The target is a carrier domain-containing protein from Clostridia.

Target sequence: MVFEKLKEIFGRVMPQCDPATITMDSVLATDLGVDSLNMMLLAITVEDEFKIRFSSDAKLETVKDIVDYVEANAK

Starting nanobody, numbered sequentially along the chain: QLQLVESGGGLVQAGGSMRLSCAASGSIETFALGWHRQAPGKQRELVAAIDDDGTYYDDSVKGRFTISRDNTKNTVYLQMNSLKVEDTAVYYCARLVEDGGFSFYWGQGTQVTVSS

Folding the sequences together gives this model.
């Protein structure tokens, strides 16, 4: 559920990124081409969707890192 | 330890102007910084962001707000013109760092209140 919503968010924030190619192991910066502005937009969209806040101890390298953080901090 | 300190908020009349500042404890030249806001009962939204490659503005603030930075002072500014009551919110500075992954740093927020 989190992963599927996250793929939708990627498609919205990064229209050049095909959501069907995204996996849990995808590396944000290299596999998906996420840059700093796109990451800022992606992060706030995720925070808004799942009602969380990424803290400074969050280090988000892969899609799985985002999913794990959301699952640990939502609800 | 990277710190972000916002200042410049307060009370302003609709149609007025205000400038927010976000002072960083280290160099900001190679990182993205952003201003976010959260109004009571609403979701937080990204207002503006800046990095080496460009700027971003939410459609609701385009033409009214300007993000800028002064790397000699390690400070990012948000110039807010033509303020509206709906701009009332707590404004947060955020910094994105990329060092083997993406990490976010948040300020504590500054209140902006726009009265009619």
């Amino acid at each position: 559920m989190v992963f599927e919503k996250l793929k939708e968010i990627f498609g919205r924030v990064m229209p050049q990124c095909d959501p069907a190619t995204i996996t849990m192991d995808s590396v944000l910066a290299t596999d998906l081409g996420v840059d700093s502005l796109n990451m800022m937009l992606l992060a706030i969209t995720v925070e808004d969707e799942f009602k969380i806040r990424f803290s400074s101890d969050a280090k988000l390298e892969t899609v799985k890192d985002i999913v794990d953080y959301v699952e640990a901090n939502a609800k | 330890q990277l710190q972000l300190v916002e200042s410049g908020g307060g009370l302003v009349q609709a149609g007025g102007s205000m400038r927010l500042s976000c002072a960083a404890s280290g160099s900001i030249e190679t990182f993205a910084l952003g201003w976010h806001r959260q109004a009571p009962g609403k979701q937080r939204e990204l207002v503006a962001a800046i990095d080496d490659d460009g700027t971003y503005y939410d459609d609701s603030v385009k033409g009214r707000f300007t993000i800028s930075r002064d790397n000699t002072k390690n400070t990012v500014y948000l110039q807010m013109n033509s303020l509206k009551v709906e701009d009332t919110a707590v404004y947060y500075c955020a910094r994105l760092v990329e060092d083997g992954g993406f990490s976010f740093y948040w300020g504590q927020g500054t209140q902006v209140t726009v009265s009619s």

All structures and binding effects here are computed, and it would take experiments to confirm them.

## Glutamate at 101

What does G101E do in the nanobody's CDR3 loop? Computed binding goes down, so the starting design remains the template for the next mutant. G101 only grazes target K59, L60 and E61. A glutamate might crowd this spot or repel E61, but the mutant cannot be placed reliably on the target, so both ideas are guesses.

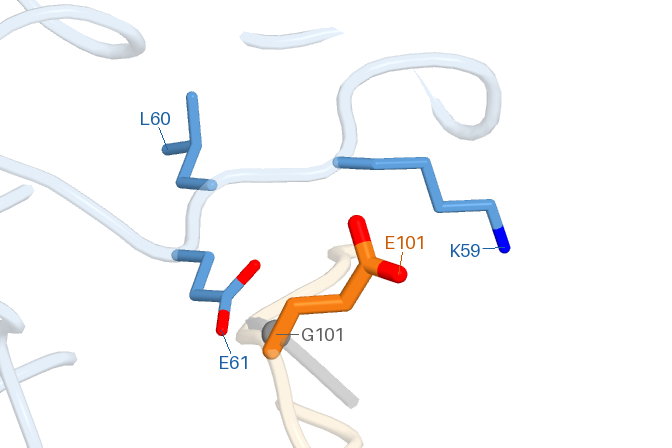
G101E beside target K59, L60 and E61, with the old side chain gray, the new one orange and target residues blue. Dashes in these pictures mark polar contacts in a single prediction; the text follows the consensus of the predictions, so the two can differ.

## Two methionines

How does D51M in CDR2 fare together with F102M in CDR3? The pair comes out behind in the prediction and is dropped. In the template, D51 hydrogen-bonds to target S36 and touches L37, while F102 nestles among target L28, A29, V34 and M39. Losing either arrangement could hurt, but the mutant's binding position is too uncertain to say.

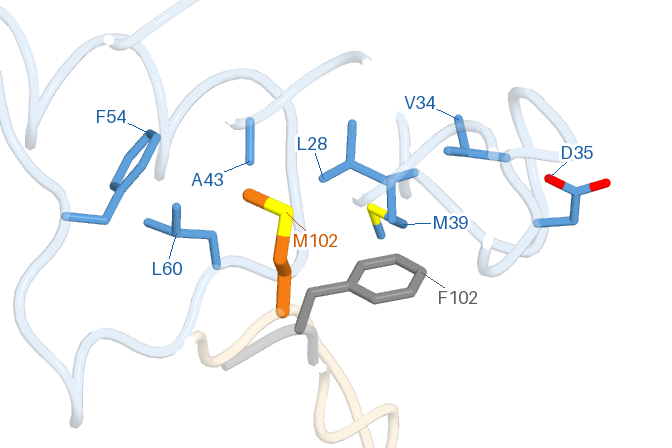
F102M with target residues including L28, V34, M39 and L60.

## Two tyrosines

What if CDR3 takes E98Y and F102Y? Computed binding goes up, and this mutant becomes the template. Y98 rests against target A29, which the glutamate hardly reached. Y102 keeps the ring's contacts with target L28 and M39 and the backbone hydrogen bond to L60, and adds a hydrogen bond to the backbone of target V34. Tyrosine plausibly suits a greasy site with a polar rim, though either replacement could account for the gain.

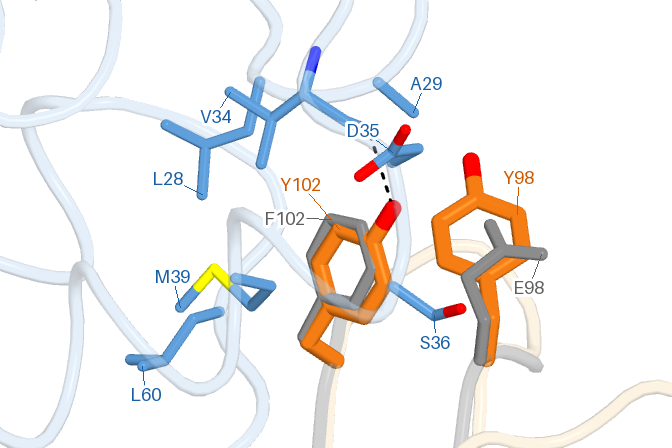
E98Y and F102Y with target residues including L28, A29, V34 and M39.

## Aspartate at 103

What is the effect of S103D in CDR3? It falls behind the template in the prediction. The serine hydrogen-bonds to the backbone of target A58. Aspartate gives up that bond and lies against target K59 without forming a salt bridge, while binder Y105 loses contact with target S56. The new charge probably pays for shedding water and gets little back.

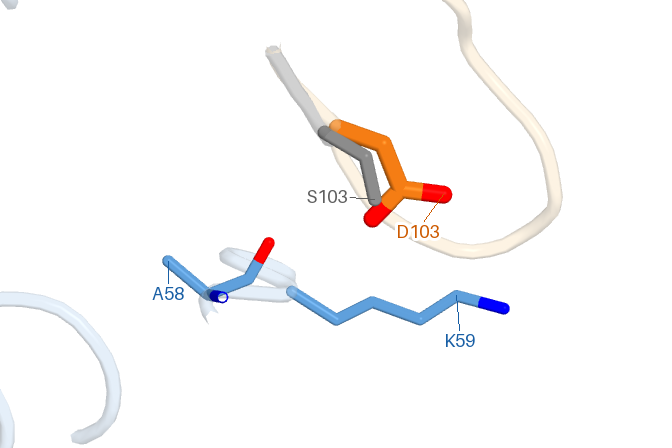
S103D beside target A58 and K59.

## Serine at 33

Does L33S in CDR1 make a difference? The mutant comes out ahead in the prediction, and S33 joins the template. Both residues only skim target M40, but binder F104 now settles against that methionine. The benefit may be indirect, with a small side chain letting nearby residues fit better.

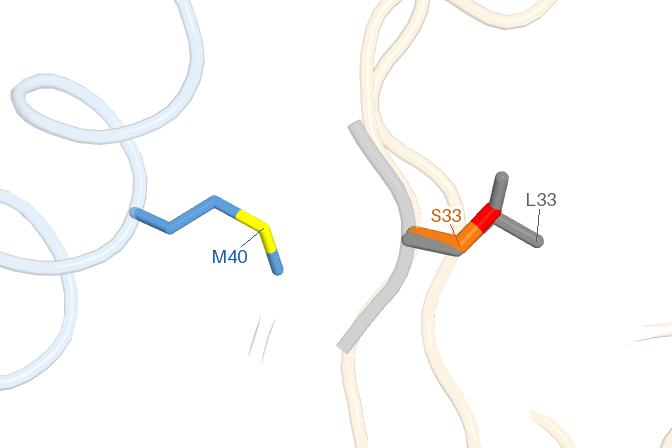
L33S near target M40.

## Tryptophan at 96, glutamine at 99

What happens when CDR3 carries L96W and D99Q? Computed binding goes down sharply, and neither is kept. W96 meets the same target residues as the leucine (S36, M39 and M40), and Q99 retains the backbone hydrogen bond to target K59. Around them, binder A32 and D51 lose their contacts with target S36 and L37, although binder R44 gains salt bridges to target E47 and D48. The bulky ring may shift the whole nanobody, but its effect cannot be separated from that of D99Q.

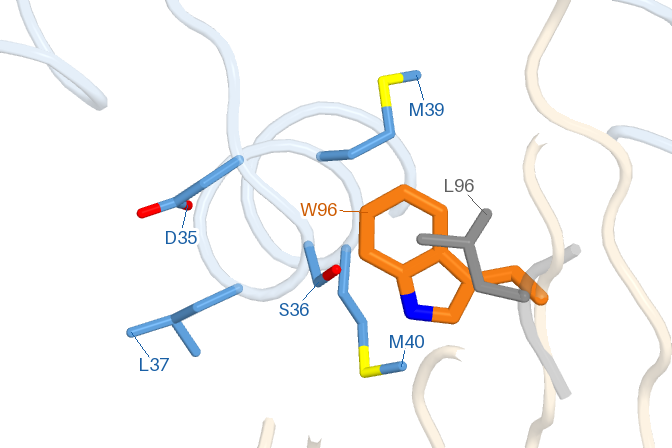
L96W with target residues including S36, M39 and M40.

## Histidine at 56

How does CDR2 respond to Y56H? Predicted binding goes down, so the tyrosine stays. Y56 leans on target L41, whereas histidine turns to target L37, which binder D51 stops touching. The smaller, more polar ring is probably a poorer cover for these helix leucines.

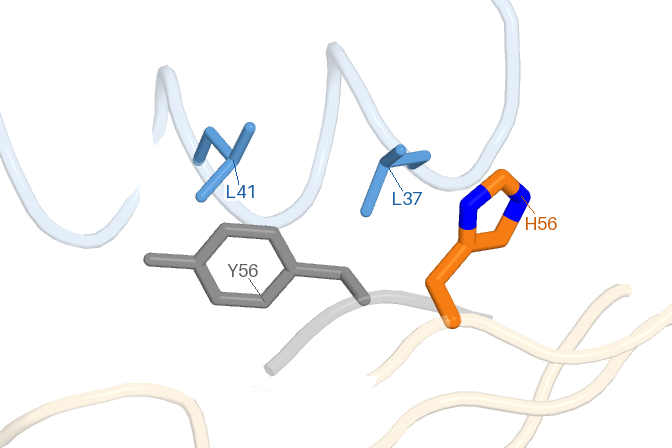
Y56H beside target L37 and L41.

## Asparagine at 33, glycine at 99

Where does S33N with D99G land? It comes out behind in the prediction. Position 33 remains at the fringe of target M40, while G99 loses the backbone hydrogen bond to target K59 and binder A32 parts from target S36. Glycine may make CDR3 too flexible to hold that bond, though the asparagine could contribute too.

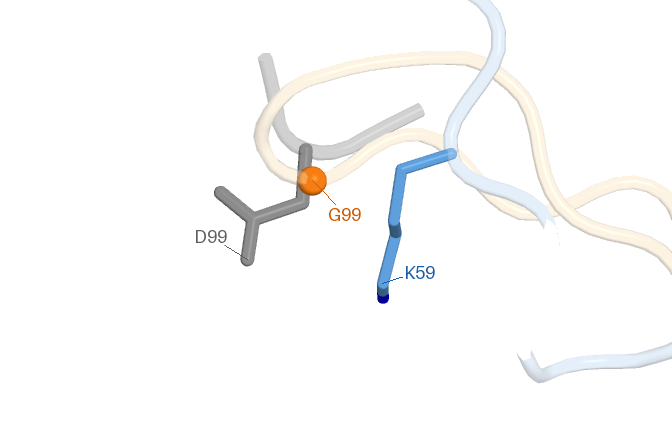
D99G next to target K59.

## Valine at 98

What does Y98V change? Computed binding goes down, and the template keeps Y98. The tyrosine reaches target A29, while the short valine finds no lasting contact. This suggests that reach matters at this point in CDR3.

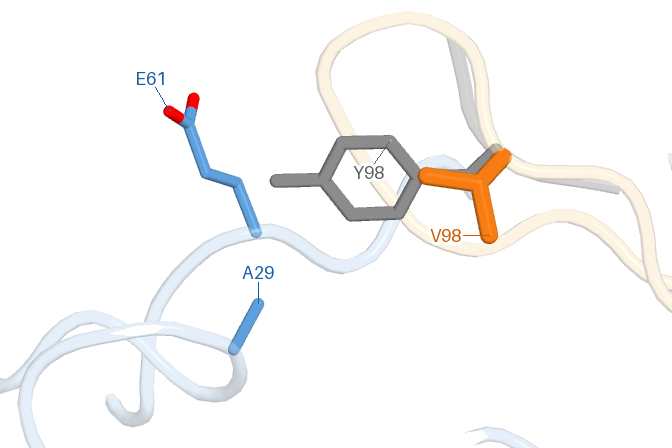
Y98V with target A29 and E61.

## Isoleucine at 101

How does G101I compare with the template? It comes out far behind in the prediction. Isoleucine presses against target K59, L60 and E61, which glycine merely brushes. Meanwhile binder D99 and S103 lose their hydrogen bonds to target K59 and A58, and binder F104 leaves target M40. Taken with G101E, this suggests that the loop needs glycine's small size or backbone freedom to seat its neighbors.

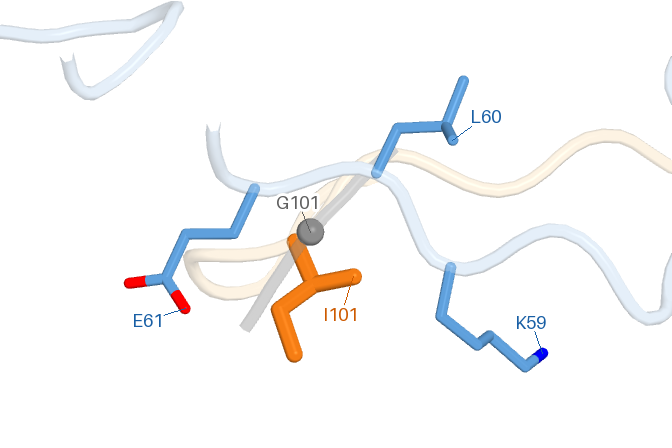
G101I beside target K59, L60 and E61.

## Leucine at 102

What follows from Y102L? Computed binding is about level, and Y102 stays. Leucine loses target L28 and the hydrogen bond to V34, but holds on to target M39 and the backbone bond to L60, whose surface it now touches too. Binder Y98 swings from target A29 to hydrogen-bond with E61. These gains may offset the losses.

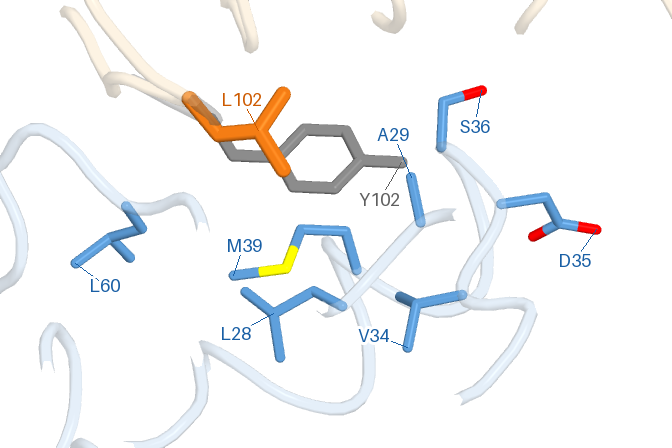
Y102L with target residues including L28, V34, M39 and L60.

## Isoleucine at 103

What about S103I? Computed binding goes up, and the template takes the isoleucine. It exchanges serine's hydrogen bond to target A58 for contact with target S56 and K59. Lysine has a long hydrocarbon stem, which likely makes a good partner for a nonpolar side chain. Aspartate loses the same bond but offers much less greasy surface in return.

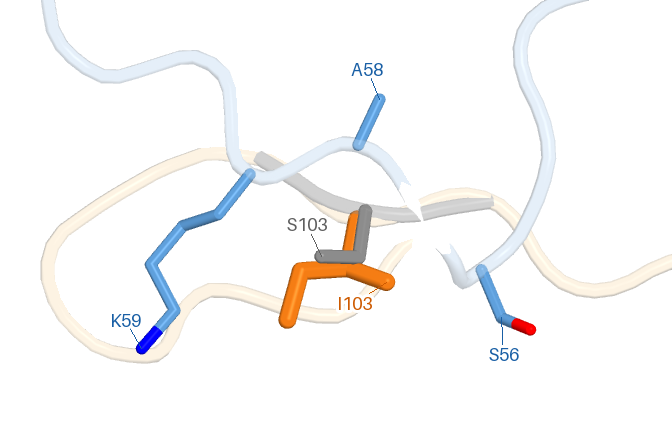
S103I with target S56, A58 and K59.

## Glycine at 32

Does A32G in CDR1 matter? The prediction is essentially unchanged, and the template keeps its alanine. Removing the methyl group loosens contact with target S36, while binder Y102 picks up contact with target V34. The methyl seems to contribute little.

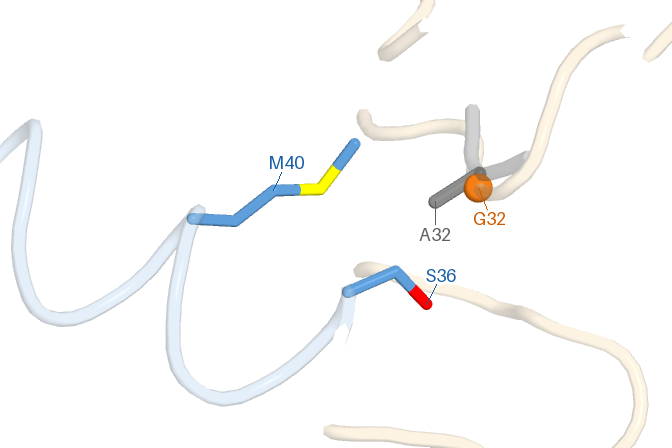
A32G near target S36 and M40.

## Tryptophan at 96, asparagine at 104

What comes of combining L96W and F104N in CDR3? Computed binding drops steeply. F104 covers target M39, M40, A43 and F54 and pairs backbone to backbone with S56, whereas asparagine offers only a hydrogen bond to the backbone of target F54. W96 spreads onto the vacated patch, apparently without making up the loss. Both mutants containing L96W fare badly in the prediction, but neither isolates it.

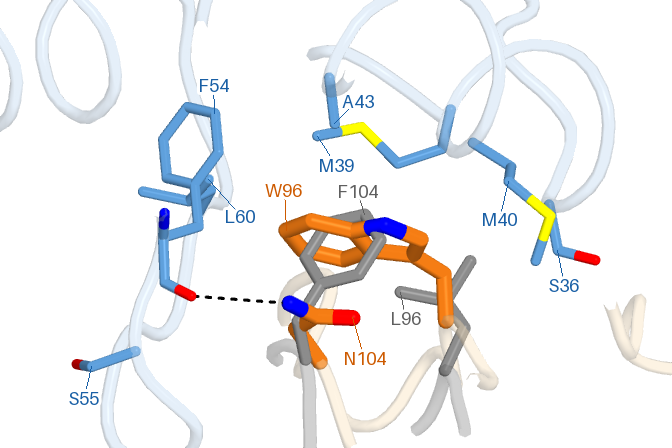
L96W and F104N with target residues including M39, M40, A43 and F54.

## Methionine at 33, histidine at 102

How do S33M and Y102H do together? They finish far behind the template in the prediction. M33 scarcely reaches target M40, just like the serine. H102 still touches target L28 and M39 but loses A29 and the hydrogen bond to V34, while binder Y56 and F104 let go of target L41 and F54. Leucine also lacks the V34 bond at little cost, so histidine's polarity or the bulk at 33 is a likelier cause.

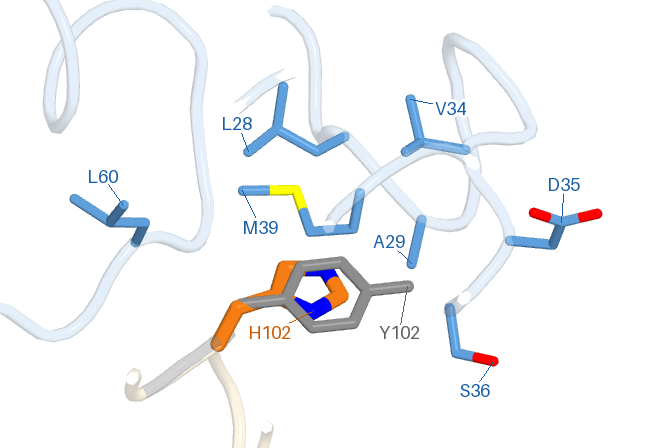
Y102H with target residues including L28, V34, M39 and L60.

## Isoleucine at 31, tryptophan at 104

What do F31I in CDR1 and F104W in CDR3 bring? Computed binding holds roughly steady, and neither is carried forward. W104 keeps the phenylalanine's contacts and extends to target S55. I31 moves onto target S36 as binder A32 leaves it. The hydrophobic patch appears to have room for a larger ring, with no net reward in this pairing.

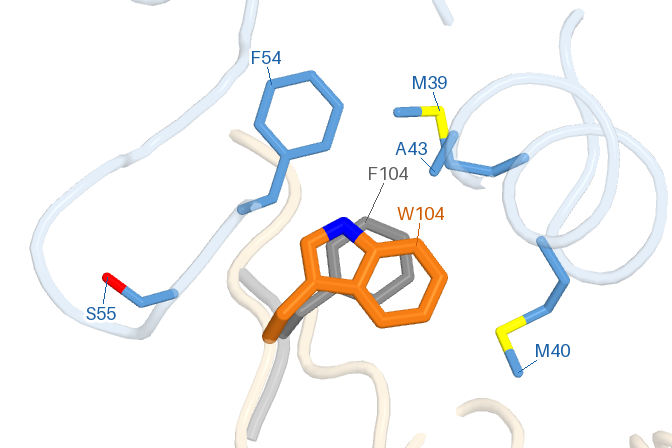
F104W with target M39, M40, A43, F54 and S55.

## Glutamine at 51

Which way does D51Q move the prediction? Computed binding goes down, so D51 remains. The aspartate sits against target L37. Glutamine instead hydrogen-bonds to target S36, and binder Y56 takes up contact with L37. That looks like a fair trade, so the contacts do not explain the decline.

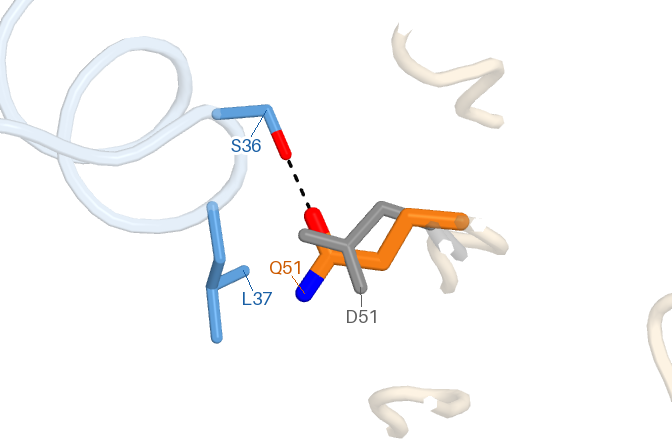
D51Q beside target S36 and L37.

## Isoleucine at 31, tyrosine at 103

What if F31I is paired with I103Y? This mutant comes out behind in the prediction. I31 again takes over target S36 from binder A32. Y103 stays on target K59 but shifts from S56 to A58, and binder D99 loses both its backbone hydrogen bond and its salt bridge to K59. The ring may disturb that lysine, although neither replacement is tested alone.

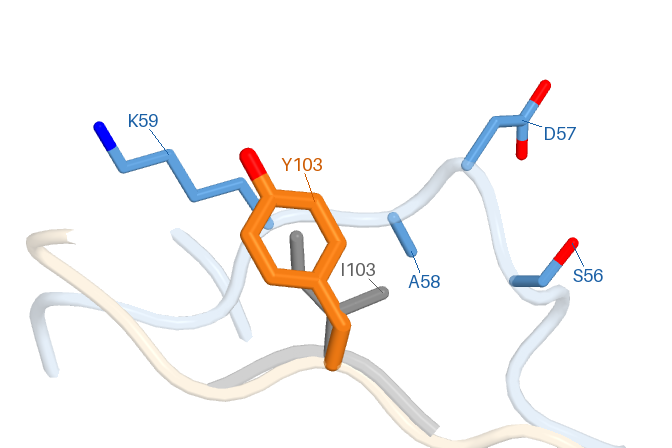
I103Y with target S56, D57, A58 and K59.

## Aspartate at 100

How does CDR3 take G100D? It roughly ties with the template in the prediction and is not adopted. Glycine and aspartate alike make only glancing contact with target K59 and E61, so the side chain probably faces mostly water.

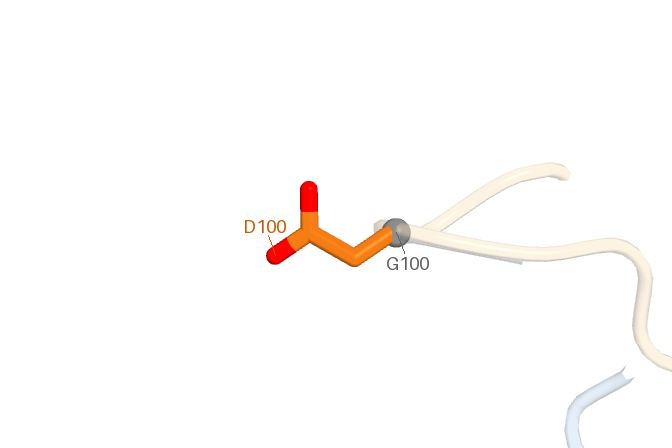
G100D, with no target residue close enough to be drawn.

## What the predictions favor

The best design carries L33S, E98Y, F102Y and S103I. It comes out far ahead of the starting nanobody in predicted binding, with a confidently modelled interface.

Its sequence is: QLQLVESGGGLVQAGGSMRLSCAASGSIETFASGWHRQAPGKQRELVAAIDDDGTYYDDSVKGRFTISRDNTKNTVYLQMNSLKVEDTAVYYCARLVYDGGYIFYWGQGTQVTVSS

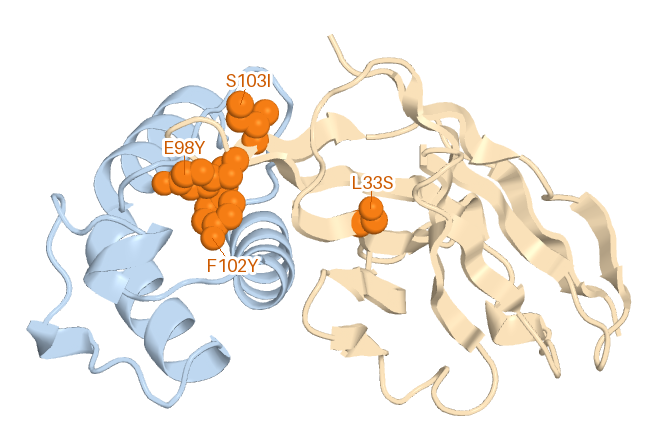
The final complex, with the target pale blue, the binder pale orange and side chains that differ from the start as orange spheres.

The predictions favor a binder whose CDR3 covers the target's hydrophobic helix surface around M39, M40 and A43 while hydrogen-bonding along the target loop from S56 to L60. Binder L96 and an aromatic residue at 104 provide the cover, and the backbones of 99, 102 and 104 provide the bonds. Tyrosine suits binder position 102, with leucine about as good. Tyrosine is also favored at 98 for its apparent reach, isoleucine at 103 beside target K59, and aspartate at 99, where it pairs with that lysine's charge.

Outside CDR3, the preferred binder has a small serine at 33 and keeps D51 and Y56 against target L37 and L41. Its framework also takes part, with H36, R44, L46 and W106 meeting target M40, L41, I44, R53 and F54, though no mutant tests those positions. Binder positions 32 and 100 tolerate the replacements tried.

The predictions argue against adding a side chain at 101, shortening 98 or putting a negative charge at 103. With less certainty, because these replacements come in pairs, they also disfavor tryptophan at 96, glycine at 99, histidine at 102, tyrosine at 103 and asparagine at 104. Extra contact at one position is a poor guide on its own: as G101I suggests, a replacement also has to leave its neighbors' interactions in place.